# A minibinder for the Cytophagales sensor of ECF-type sigma factor

Target sequence: MVNFTAMKHAWIGWMIALTLTTQLANAQNDLNGRQKIESAKIGLITNRLNLTTDQAPQFWAVYNEYNAKKQELNRRVRQLTNEPSRTNLNDNQLVNGLREVNATKQKLADLDEEYMSRFLKVISAQQLAELYKTEQVFNKMLLNKLNNQN

Starting binder: SAEEEERIYREALRFVDILWNQVDNPEIAEKIIVAAIILLRGDGNPNPDIAKAIEILEQARAAVKAGDTARVKDLLVELDDELAEAIERASQ

All structures and binding outcomes described here are computed, and none has been measured.

## Helix 4 and the target's arginines

The first variant of the binder carries Asp74→Glu/Asp80→Glu. In the starting design, Asp74 hydrogen-bonds to target Asn82 and rests against Arg86, while Asp80 contacts target Arg75 and forms a salt bridge with Arg78. Predicted binding is much weaker. Glu80 keeps the salt bridge, but Glu74 has no lasting partner, and binder Val77 shifts from target Asn82 to Arg78. Since the charges are unchanged, the extra length of one or both side chains is the likely cause.

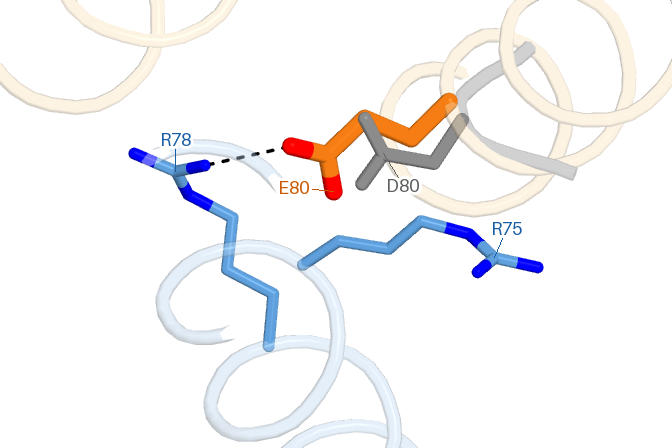
Asp80→Glu beside target Arg75 and Arg78, with the old side chain in gray, the new one in orange and target residues in blue. Each close-up shows one of several predicted models, with close polar atoms joined by dashes; the discussion ignores those that don't recur across predictions.

Ala84→Asp replaces a small helix 4 residue that touches target Arg75. Predicted affinity is essentially unchanged, and the starting design remains the running best. Asp84 adds a salt bridge to Arg75, whose benefit may be offset by the cost of stripping water from the charges.

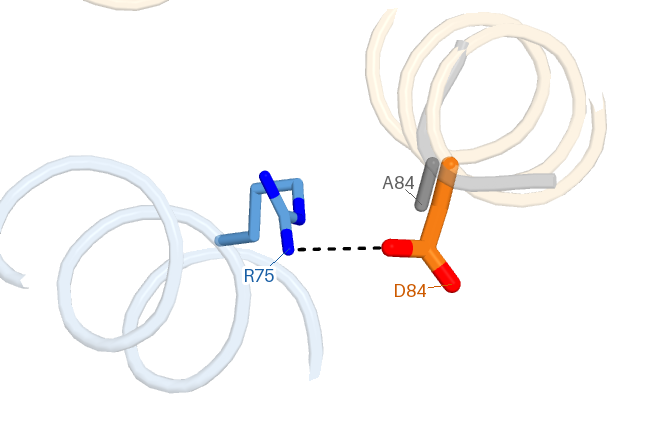
Ala84→Asp next to target Arg75.

## Helix 1 near target Ile37 and Lys41

Glu11→Tyr/Phe15→Asn alters the binder's salt bridge to target Lys41 and its aromatic contact with target Ile37 and Leu142. The modelled interface deteriorates severely, leaving no reliable bound arrangement. A small polar amide probably covers those hydrophobic residues poorly, although the two mutations cannot be judged separately.

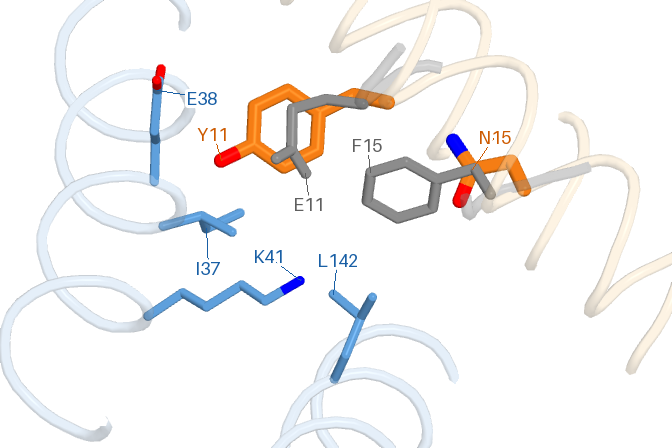
Glu11→Tyr/Phe15→Asn with target Ile37, Glu38, Lys41 and Leu142.

Glu11→Phe/Asp74→Ser changes the same partner of target Lys41, along with the helix 4 residue beside target Asn82 and Arg86. Predicted binding is about the same, and neither mutation is kept. Phe11 lies against target Ile37, Glu38, Lys41 and Leu142, while Ser74 preserves the hydrogen bond to Asn82. New packing may compensate for the lost salt bridge, and neither position appears to require a charge.

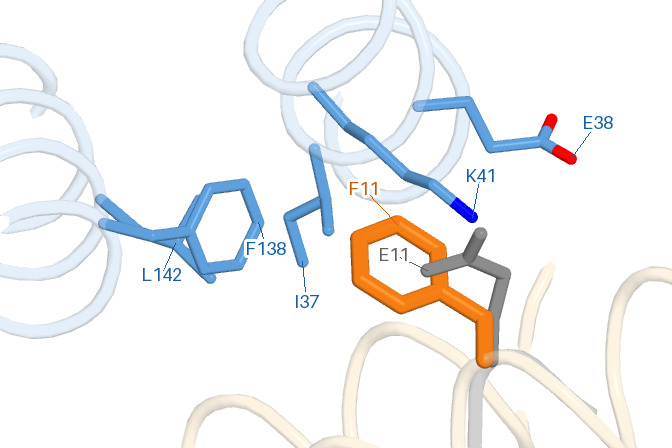
Glu11→Phe among target Ile37, Glu38, Lys41, Phe138 and Leu142.

## Helix 2 beside target Arg34

Leu39→Tyr changes a binder residue that engages target Arg34 through a backbone hydrogen bond. Predicted affinity is higher, and this variant becomes the running best. Tyr39 retains that bond, lies along target Arg34, Ile37 and Glu38, and hydrogen-bonds to Glu38. A side chain with a polar group may suit this partly charged surface better than leucine does.

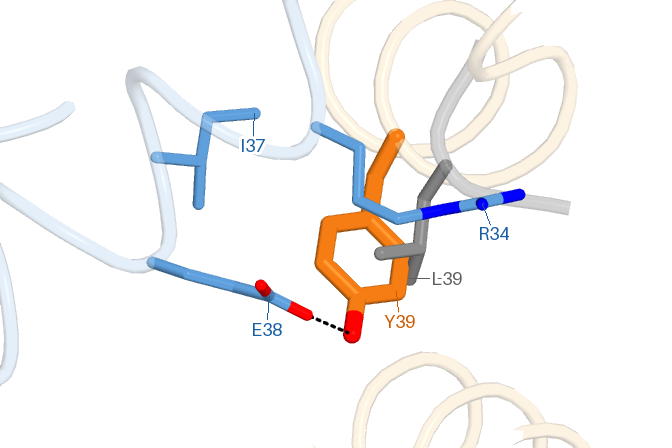
Leu39→Tyr beside target Arg34, Ile37 and Glu38.

Tyr39→Asn exchanges the ring that makes these contacts for a short amide. Predicted affinity is similar, so Tyr39 stays. Asn39 still bonds to and touches target Arg34 but no longer reaches Ile37 or Glu38, and contacts elsewhere rearrange. The ring's extra contacts thus seem dispensable, and what tyrosine and asparagine share, polarity and packing against Arg34, may matter more.

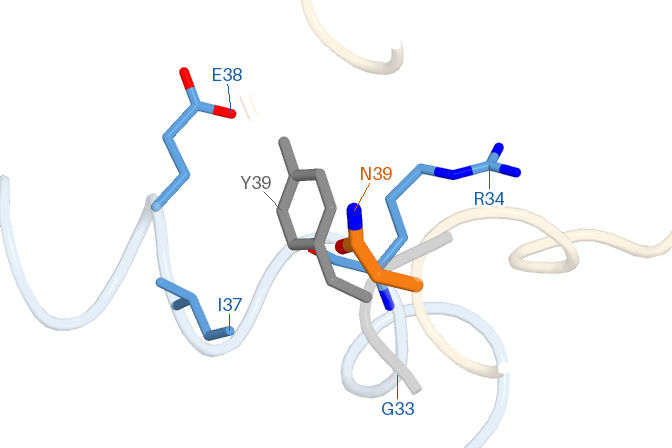
Tyr39→Asn with target Gly33, Arg34, Ile37 and Glu38.

## Around target Arg78 and Asn82

Trp20→Glu replaces a helix 1 indole that lies against target Arg78 and Asn82. The mutation is predicted to impair binding greatly, and the binder can no longer be placed with confidence. Although glutamate could pair with arginine, its charge apparently cannot substitute for a broad aromatic face.

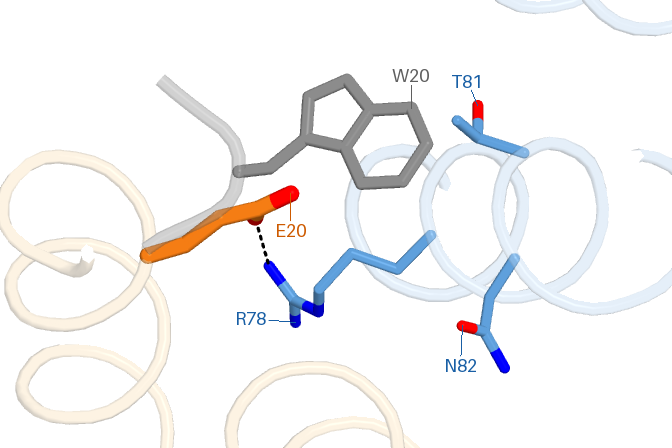
Trp20→Glu near target Arg78, Thr81 and Asn82.

Asp74→Val/Asp80→Leu puts hydrophobic groups where the binder hydrogen-bonds to target Asn82 and pairs with target Arg78. Predicted affinity is far lower, with no dependable model of the complex. Neither new side chain can make those polar interactions, a plausible explanation that leaves each mutation's share unknown.

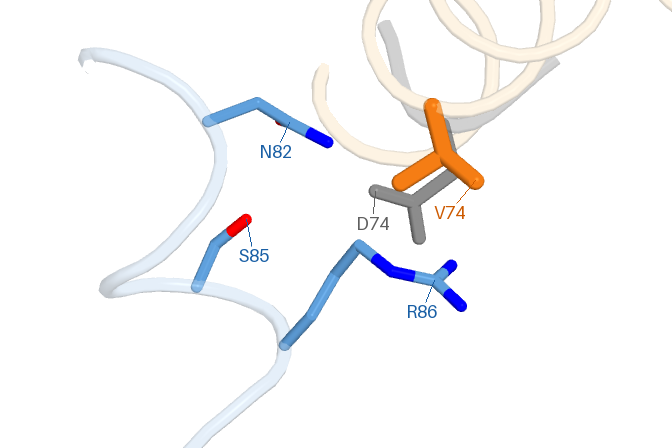
Asp74→Val with target Asn82, Ser85 and Arg86, the variant superimposed on the earlier design's pose.

## Helix 1 between target Lys41 and Asn139

Glu11→Asp/Ile18→Thr shortens both the acid paired with target Lys41 and the side chain touching target Asn139. Predicted binding is weaker. The binder shifts, Asp11 sits near the similarly charged target Glu38, and Thr18 only grazes Asn139. Binder Phe15 also loses target Leu142. Repulsion and reduced packing may both contribute.

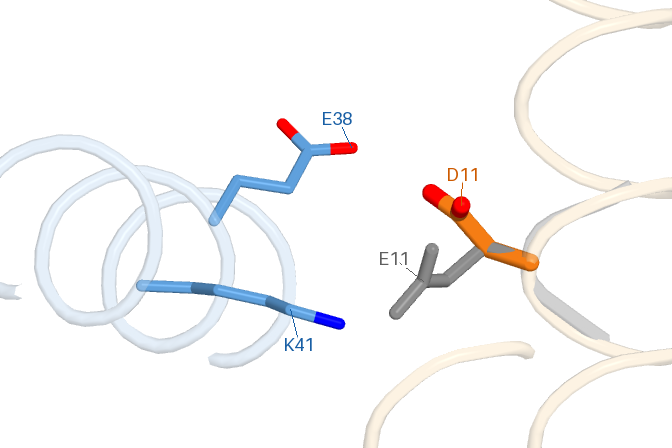
Glu11→Asp beside target Glu38 and Lys41.

Glu11→Met/Ile18→Trp replaces the same partners of target Lys41 and Asn139 with a flexible nonpolar chain and a large ring. The pair is expected to enhance affinity greatly and joins Tyr39 in the running best. Trp18 spans target Asn139 and Leu143, whereas Met11 just brushes target Ile37 and Lys41. On helix 2, Lys31 gains contact with target Leu143, and Ala35 moves from target Leu146 to Leu142. Better coverage of this leucine-rich surface is a reasonable inference, but no variant isolates either mutation.

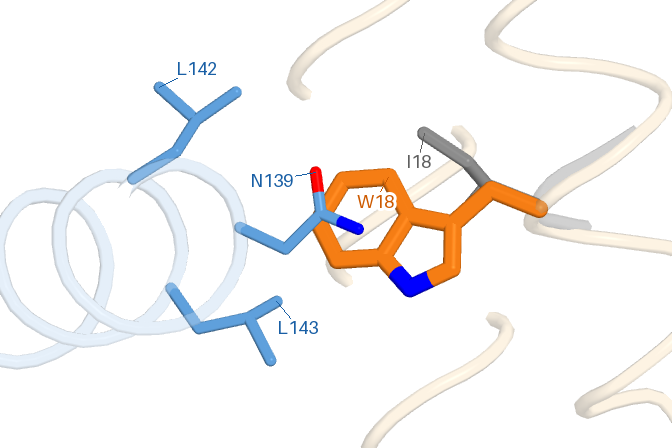
Ile18→Trp with target Asn139, Leu142 and Leu143.

## Helix 2 along target Arg34 to Glu38

In this new background, Tyr39→Leu removes the binder ring that contacts target Arg34, Ile37 and Glu38. The mutation is expected to reduce affinity, so tyrosine is retained. Leu39 keeps the backbone bond and touches Ile37, but loses the packing against Arg34 and the interactions with Glu38. This again suggests a preference for a side chain that carries a polar group and lies against Arg34.

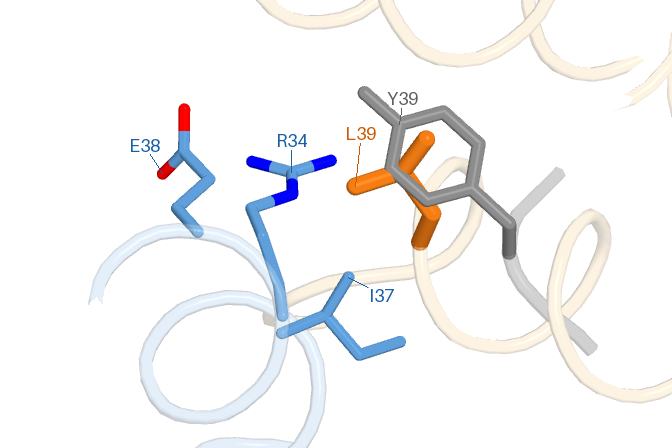
Tyr39→Leu beside target Arg34, Ile37 and Glu38.

## The target helix from Gln71 to Asn82

Leu13→Lys introduces a positive charge where binder helix 1 meets target Gln71. The modelled interface deteriorates sharply. The binder adopts a different orientation, in which Lys13 makes no persistent contact. Lysine may fit the leucine's space poorly, particularly with target arginines nearby.

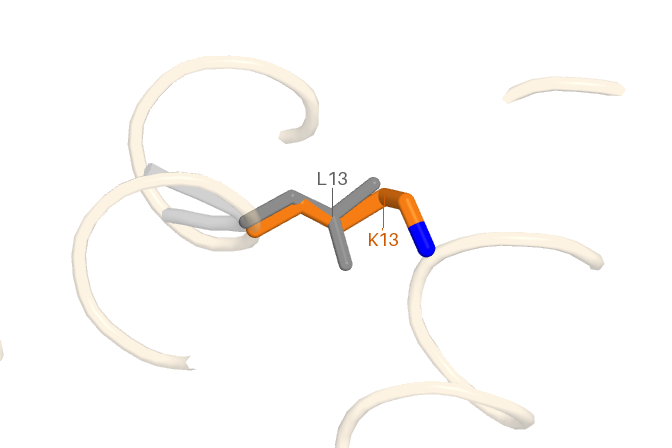
Leu13→Lys with the earlier binder superimposed on the variant's pose, and no target residue near enough to draw.

Asp17→Ala/Asp43→Ala removes two binder carboxylates. Asp17, on helix 1, touches target Asn74 and forms a salt bridge with Arg78, while the loop residue Asp43 has no regular target partner. Predicted binding is much weaker, and the binder's placement becomes uncertain. Loss of the salt bridge is the simplest explanation, though an effect on the loop cannot be excluded.

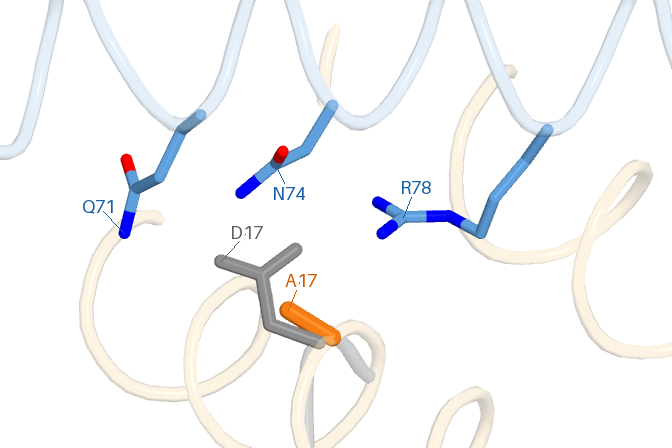
Asp17→Ala with target Gln71, Asn74 and Arg78, the variant overlaid on the earlier design's pose.

Leu13→Phe enlarges the binder residue against target Gln71 while keeping it hydrophobic. Predicted affinity is far lower, and no trustworthy complex emerges. Together with the lysine result, this suggests that position 13 depends on leucine's size and shape, and that hydrophobicity alone is insufficient.

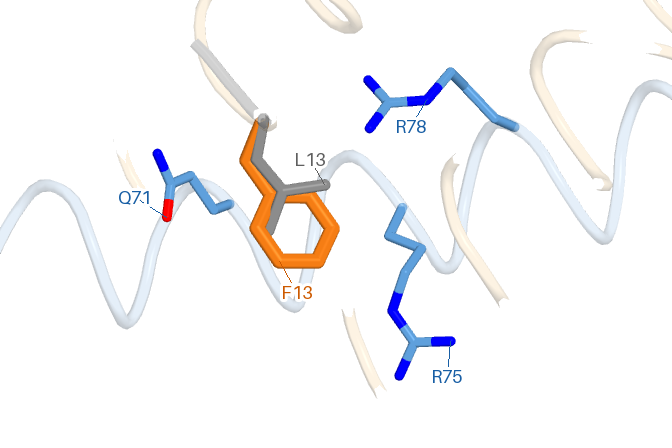
Leu13→Phe with target Gln71, Arg75 and Arg78, the variant overlaid on the earlier design's pose.

Asp17→Asn/Ile32→Ser neutralizes a partner of target Arg78 and shrinks a helix 2 residue in marginal contact with target Leu143. The combination is predicted to impair binding severely, leaving the bound geometry unresolved. Asparagine has nearly the shape of aspartate, so the charge may be what matters, but Ser32 could also destabilize the binder's own helix.

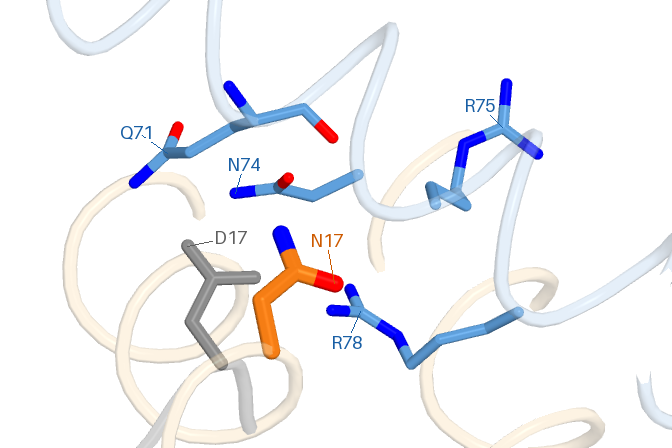
Asp17→Asn with target Gln71, Asn74, Arg75 and Arg78, the variant superimposed on the earlier design's pose.

Val77→Glu places an acid at a helix 4 position that rests against target Gln79 and Asn82. Predicted binding is far weaker. The binder docks differently, and Glu77 finds no stable partner. A long, charged side chain probably cannot occupy the space that compact valine fills.

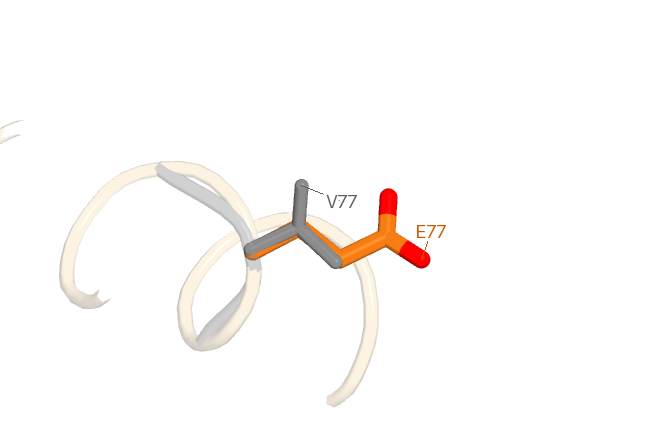
Val77→Glu with the earlier binder overlaid on the variant's pose, and no target residue near enough to draw.

## The whole interface

The best design overall carries Glu11→Met/Ile18→Trp/Leu39→Tyr. Its interface is modelled with confidence, and its predicted binding is much stronger than that of the starting design.

Final binder: SAEEEERIYRMALRFVDWLWNQVDNPEIAEKIIVAAIIYLRGDGNPNPDIAKAIEILEQARAAVKAGDTARVKDLLVELDDELAEAIERASQ

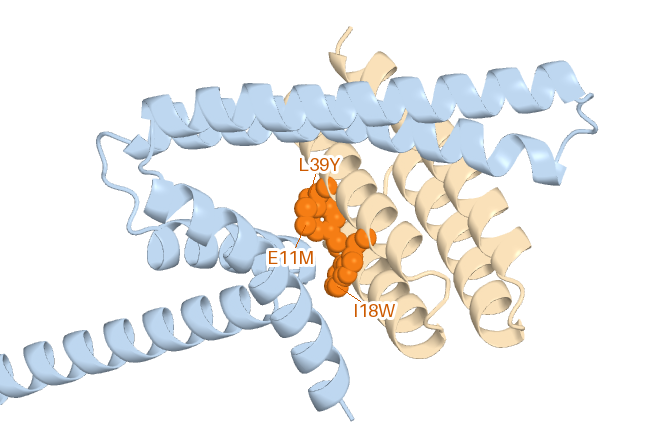
The final complex, with the target in pale blue, the binder in pale orange and side chains that differ from the start as orange spheres.

Along the target's arginine-rich helix, the predictions favor short acids combined with closely fitted nonpolar groups. Binder Asp17 and Asp80 pair with target Arg78, while Leu13, Trp20 and Val77 supply the packing. Binder position 74 appears to suit a short hydrogen-bonding residue, aspartate or serine. The evidence for positions 17, 74 and 80 comes only from paired mutations.

Toward target Leu142 and Leu143, the predictions favor keeping binder Phe15 and combining Trp18 with Met11, even at the expense of the salt bridge to target Lys41. Beside target Arg34, they favor tyrosine over leucine at binder position 39, with asparagine comparable to tyrosine where tested.

The changes to avoid, according to the predictions, are lysine or phenylalanine at binder position 13, glutamate at 20 or 77, longer acids or hydrophobic residues at 74 and 80 together, and smaller polar residues at 11 and 18 together. An added salt bridge, as at position 84, need not raise predicted affinity.